User: My target is the flagellar protein FliT from Pseudomonadota: MLHDRSALRVIADLLRSTGHLTEQVGSALCQDVETATRNLTLLQDIDLLAQRQVAIAEILESEDMAQSLANSRLEWIASAYRPANDAGGTASAQSA
My starting nanobody is: QVQLVESGGGMVQPGGSLRLSCAASGFSLSSYVMSWVRRAPGKGPEWVSVIVPAIGLASYADSVEGRFTISRDNAKNTLYLQMNSLKPEDTALYYCARIYKVSPTDLHIYWGQGTQVTVSS

In silico complex, binder last:
């Protein structure tokens, strides 16, 4: 049973605000192309983190969270939700 | 399978503009750090621009800052490089690159075939 939907929206907003901190870190690494290319692995991780934060916030805001989880464009989310034995999907990228 | 196809190059006079396109297939452009890299005659590869898609940040080499703009259209799965105020030193073969993390400390970079940009009087 879900709690009050306004609480879920507050939690989603808080999660989005942590996404802004992720953006600040990414901004420091993207000051110039030399800094960015020295830190490509870290930039990929930070960008993935930002994608995950927004995706989870959107799921918390949805009216049908089970459907939103199953249909997420981020395979990381969808595969964590779907049963591995029958849903069948292979994770296409470990970073998503 | 992963494919990157660059287009939009050509010959242009100094001060001119071009827009390069990179059509991506086999992966979602919005999930990866992407870059434009160029190779001038007799030189090694030079990073031109990097875009970090979810946070929407981009960086540029000093030599192109203020003149070039990297962008993307996620619906068309296409990356762009708008090049303004072109100079003869911008003459190069331009590649679109996808950054792929193989391990915590190791990257693999996928390249297209490139598109030629020639800036001359």
């Amino acid at each position: 049973m879900l709690h009050d939907r306004s609480a879920l929206r507050v939690i989603a907003d808080l999660l989005r605000s942590t996404g802004h901190l992720t953006e600040q870190v990414g901004s420091a690494l993207c000051q110039d192309v030399e800094t960015a290319t020295r830190n490509l692995t870290l930039l990929q991780d930070i960008d993935l983190l930002a994608q995950r934060q927004v995706a989870i916030a959107e799921i918390l805001e949805s009216e049908d969270m089970a459907q939103s989880l199953a249909n997420s464009r981020l395979e990381w989310i969808a595969s964590a939700y779907r049963p591995a034995n029958d849903a069948g999907g292979t994770a296409s990228a470990q970073s998503a | 399978q992963v494919q990157l196809v660059e287009s939009g190059g050509g010959m242009v006079q100094p001060g001119g503009s071009l827009r390069l396109s990179c059509a991506a297939s086999g992966f979602s452009l919005s999930s990866y750090v992407m870059s434009w890299v160029r190779r001038a005659p007799g030189k090694g590869p030079e990073w031109v621009s990097v875009i970090v898609p979810a946070i929407g940040l981009a960086s540029y080499a000093d030599s192109v800052e203020g003149r070039f703009t990297i962008s993307r259209d996620n619906a068309k799965n296409t990356l762009y490089l708008q090049m303004n105020s072109l100079k003869p030193e911008d003459t190069a073969l331009y590649y679109c690159a996808r950054i792929y993390k193989v391990s915590p400390t190791d990257l693999h970079i996928y390249w297209g075939q490139g598109t030629q940009v020639t800036v001359s009087s």
How does it sit on the target?

Expert: Every structure and outcome here comes from computation, not measurement, and numbering runs sequentially along each chain.

The nanobody lies against FliT's helices. In CDR2, Val52, Pro53 and Ala54 gather around target Asp47, which hydrogen-bonds to the backbone of Ala54 and Ile55. CDR1 meets target Gln44. In CDR3, Ile99 and Leu107 cover target Leu40, while Lys101 forms a salt bridge with target Asp45.

User: I need a binder at least as good as the start. Does S28Q+V52Y clear that bar?

Expert: No, it is predicted to fall short. Ser28 in CDR1 has no lasting contact, whereas Val52 rests against target Leu43 and Asp47. The variant has no reliable pose. Tyrosine may crowd that spot, though either substitution could be responsible.

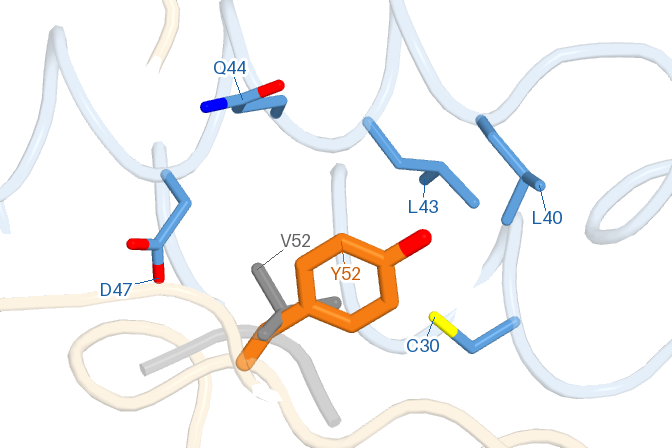
V52Y near target Leu43 and Asp47, with the old side chain gray, the new one orange and target residues blue. The close-ups each come from a single predicted structure, whose polar contacts are dashed; a bond that most other predictions lack is treated as absent in the text.

User: For binding to FliT, is V33M+S59H an upgrade or a downgrade?

Expert: A predicted downgrade. Binder Val33 in CDR1 touches target Leu43 and Gln44, and Ser59 in CDR2 touches target Cys30 and Asp32. Both replacements are larger and may fit poorly, but the variant cannot be placed with confidence.

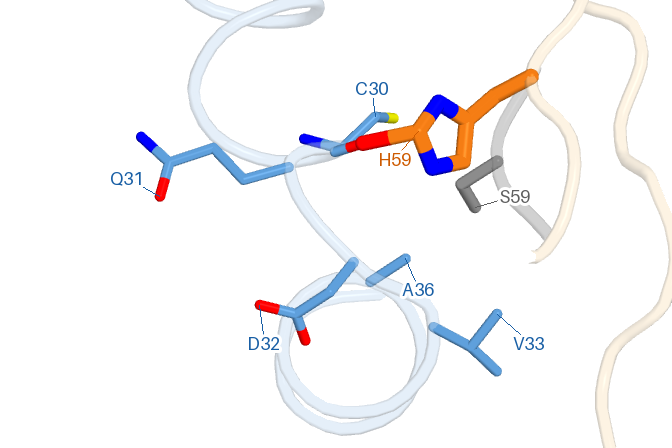
S59H beside target Cys30, Asp32 and Val33.

User: Does binding survive V33Y+S59V intact?

Expert: No, it is expected to weaken. This step puts a bulky ring where valine meets target Leu43 and Gln44, and removes a hydroxyl near target Asp32. Without a dependable pose, either could be the cause.

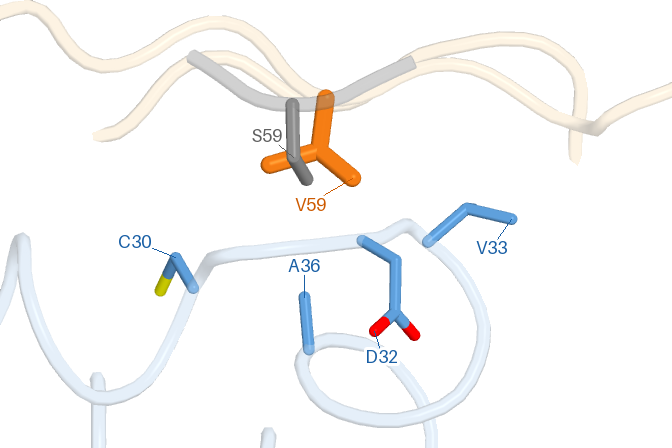
S59V beside target Cys30, Asp32 and Ala36.

User: Is V52S+L107V at least as good as the start?

Expert: Yes, it is predicted to match it. Ser52 still touches target Leu43 and Asp47 and adds a hydrogen bond to Asp47, which binder Ile55 now also leans on. The shorter Val107 loses leucine's hold on target Leu40 and Thr41. Gain and loss may cancel, and the start remains the best design so far.

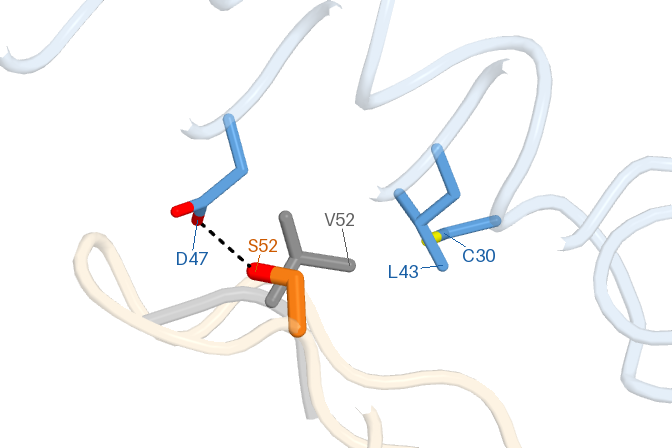
V52S with target Cys30, Leu43 and Asp47.

User: Is V33Y+L57F a move up or down?

Expert: Down, by prediction. Leu57 in CDR2 lies against target Gly26, Ser27 and Cys30. Aromatic rings may be too bulky there or at binder position 33, but no convincing pose emerges to show which.

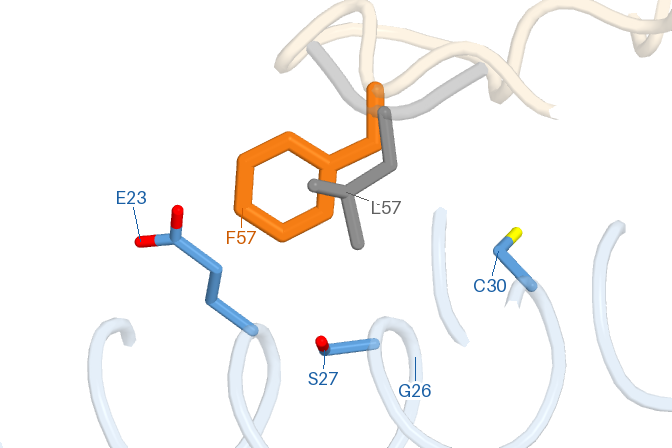
L57F near target Gly26, Ser27 and Cys30, with the variant overlaid on the earlier design's pose.

User: Does binding hold up under L57T+S59Q?

Expert: No, modelled binding weakens. Both original residues touch target Cys30. Threonine offers less nonpolar surface than leucine, and glutamine needs more room than serine, so either might spoil that patch. The new contacts are uncertain.

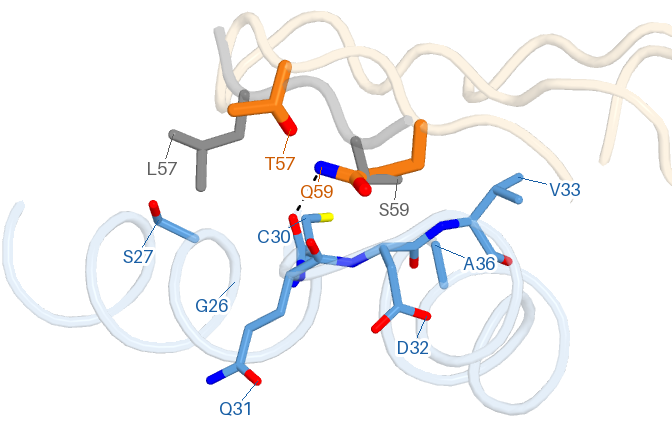
L57T+S59Q around target Ser27, Cys30 and Asp32.

User: Does Y32A+V33D meet the standard set by the start?

Expert: No, it falls short in the predictions, with no trustworthy pose. Tyr32 in CDR1 only grazes target Gln44, though it might support its own loop. Aspartate replacing binder Val33 would bring charge beside target Leu43, plausibly a poor match.

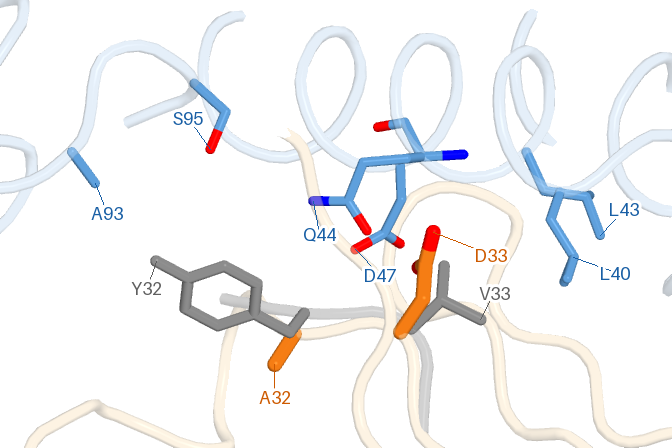
Y32A+V33D near target Leu43 and Gln44, with the variant overlaid on the earlier design's pose.

User: Is A54Y an upgrade or a downgrade?

Expert: A predicted upgrade. Ala54 touches target Asp47 and Gln51. Tyr54 keeps the backbone hydrogen bond to Asp47 and extends along the helix over target Ala50, Gln51 and Val54. Binder Ile55 gains packing against target Ile46 and Asp47, while some contacts with target Ala36, Leu40 and Leu43 disappear. The ring's broader coverage probably outweighs those losses, and this becomes the best design so far.

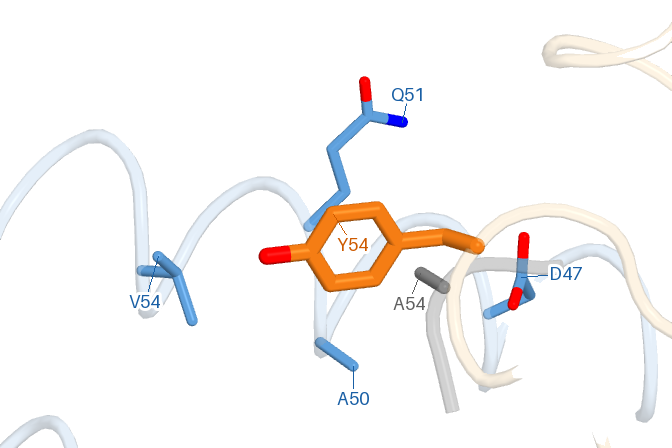
A54Y with target Asp47, Ala50, Gln51 and Val54.

User: Does that design's binding survive Y54G+A58T?

Expert: No, it is predicted to weaken sharply, leaving no reliable pose. Glycine removes the ring covering target Ala50, Gln51 and Val54 and may loosen CDR2. Binder Ala58 only brushes target Cys30, but a larger threonine there could also contribute.

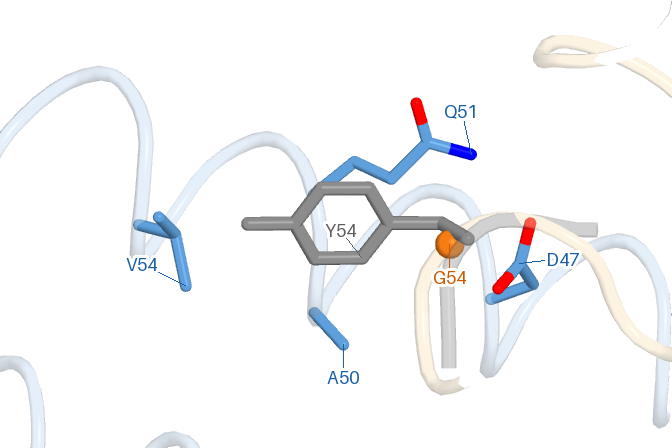
Y54G with target Ala50, Gln51 and Val54.

User: I need to equal the best design so far. Does Y54A+L107V manage that?

Expert: No, its computed binding is weaker. Ala54 retains the backbone bond to target Asp47 but no longer reaches target Ala50 or Val54. Val107 keeps target Thr41 and loses Leu40. CDR1 regains backbone bonds to target Gln44, while framework Tyr60 loses one to target Val33. Reduced packing at either substituted position could explain the decline.

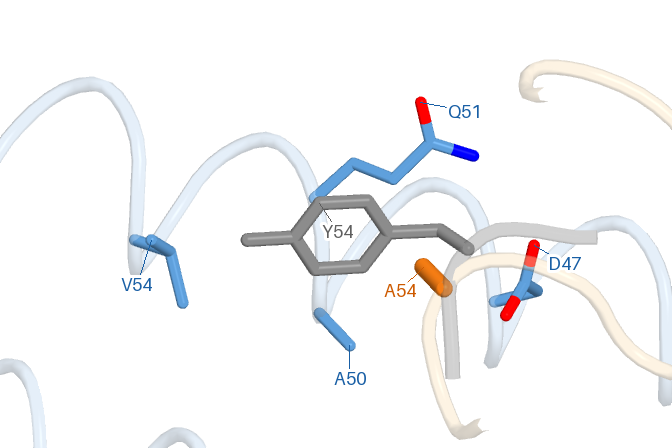
Y54A with target Asp47, Gln51 and Val54.

User: Is P53K a gain or a loss for binding?

Expert: A large predicted loss. Pro53 sits against target Asp47. Lysine might seem to suit that acid, yet the variant has no credible placement. Proline's rigid ring probably shapes the turn that presents the neighboring backbone to Asp47.

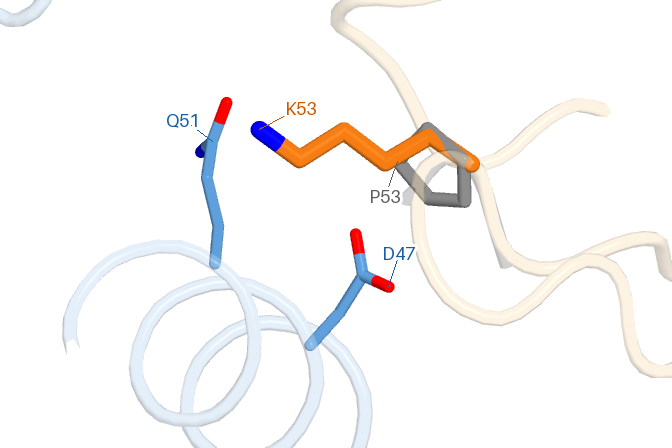
P53K near target Asp47 and Gln51.

User: Does binding come through V52W intact?

Expert: No, it is expected to weaken greatly. Val52 fits against target Leu43 and Asp47, and with tryptophan the pose becomes uncertain. Together with the earlier tyrosine variant, this suggests too little room for a large ring.

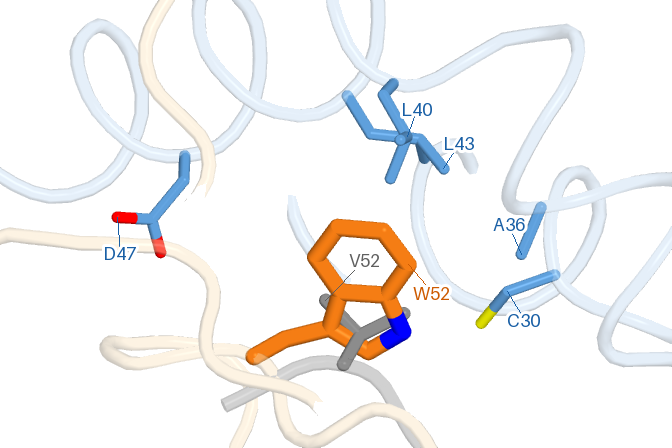
V52W among target Leu40, Leu43 and Asp47.

User: Does Y54A+I99T reach the level of the best design so far?

Expert: No, it is predicted to fall below it. Ala54 again gives up target Ala50 and Val54, and binder Ile55 loses packing against target Ile46 and Asp47, although contacts return at target Ala36, Leu43 and Gln44. Thr99 still touches target Leu40 but is more polar than isoleucine. The missing ring is a likely cause, though this step does not isolate it.

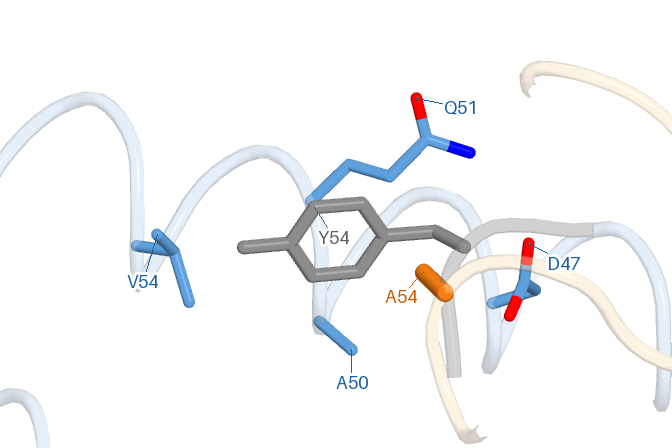
Y54A beside target Ala50, Gln51 and Val54.

User: Is V33L+V52S an upgrade or a downgrade?

Expert: An upgrade in predicted binding. In the Tyr54 design, binder Val33 touches only target Gln44, whereas Leu33 reaches target Leu40 and Leu43, a natural hydrophobic match. Ser52 keeps valine's contacts and adds a hydrogen bond to target Asp47. Binder Ile55 loses target Ile46, and binder Leu107 loses target Thr41. Either substitution may drive the gain, and both carry forward.

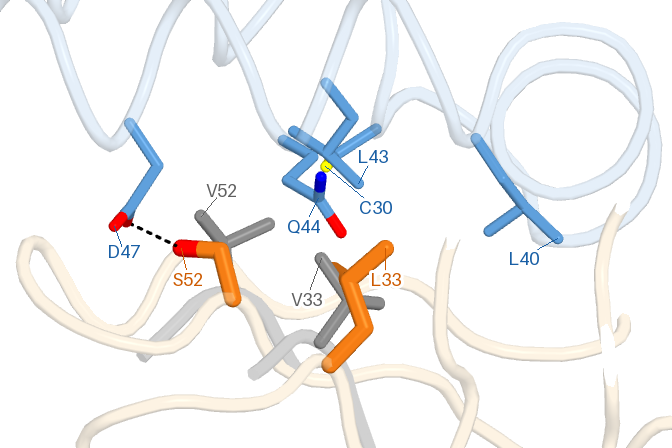
V33L+V52S with target Leu40, Leu43, Gln44 and Asp47.

User: Does binding survive Y100D intact?

Expert: Yes, predicted binding is about the same. Neither tyrosine nor aspartate at this CDR3 position makes a persistent target contact, which probably explains the tolerance. The best design so far keeps Tyr100.

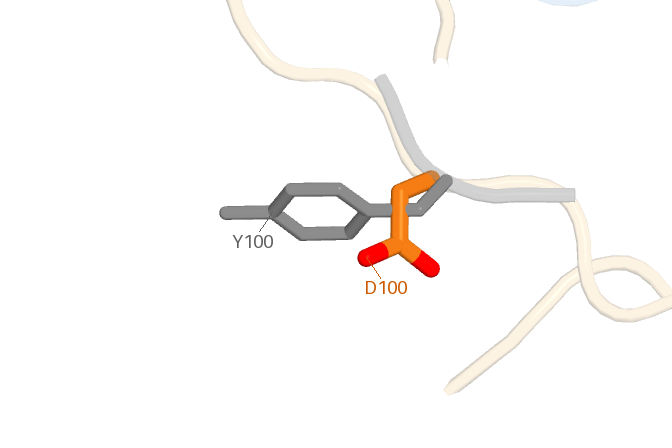
Y100D, with no target residue near enough to draw.

User: Does S103G+L107V clear the bar set by the best design so far?

Expert: Yes, and it is predicted to surpass it. In CDR3, Ser103 has no stable contact and Gly103 merely brushes target Thr41, but neighboring Pro104 gains a backbone hydrogen bond to Thr41. Val107 touches target Leu40, as leucine does. Glycine's flexibility may let the loop settle closer. L107V also appears in level and weaker variants, but neither substitution is tested alone. Both are kept.

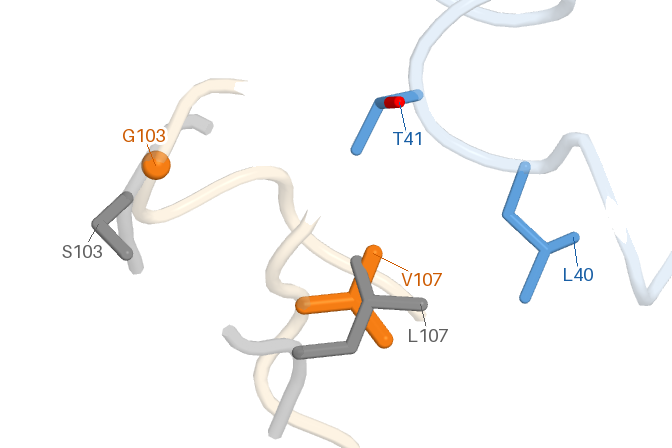
S103G+L107V near target Leu40 and Thr41.

User: Which design is best overall?

Expert: The one carrying V33L+V52S+A54Y+S103G+L107V, which has a confidently modelled interface and ranks far above the start in predicted binding: QVQLVESGGGMVQPGGSLRLSCAASGFSLSSYLMSWVRRAPGKGPEWVSVISPYIGLASYADSVEGRFTISRDNAKNTLYLQMNSLKPEDTALYYCARIYKVGPTDVHIYWGQGTQVTVSS

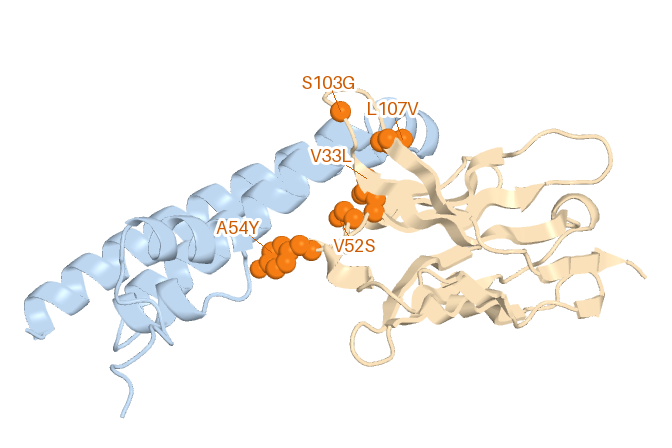
The whole final complex, with FliT pale blue, the nanobody pale orange and side chains that differ from the start as orange spheres.

User: What does this target want from a binder?

Expert: The predictions favor a compact CDR2 turn around target Asp47, with a small residue such as Ser52, a rigid Pro53, and backbone hydrogen bonds from Tyr54 and Ile55. Tyrosine at 54, covering target Ala50, Gln51 and Val54, is the only gain traced to a single substitution.

They also favor aliphatic side chains at binder positions 33, 99 and 107 around target Leu40, and Leu57 with a small Ser59 beside target Cys30. Framework Trp47 and Tyr60 hold target Val33. In CDR3, Lys101 pairs with target Asp45, and the Pro104 backbone bonds to target Thr41, perhaps helped by Gly103.

They argue against large rings at binder position 52, lysine at 53 and shrinking Tyr54. Methionine, tyrosine or aspartate at 33, and the replacements tried at 57 and 59, also look unfavorable, though that evidence comes only from paired substitutions.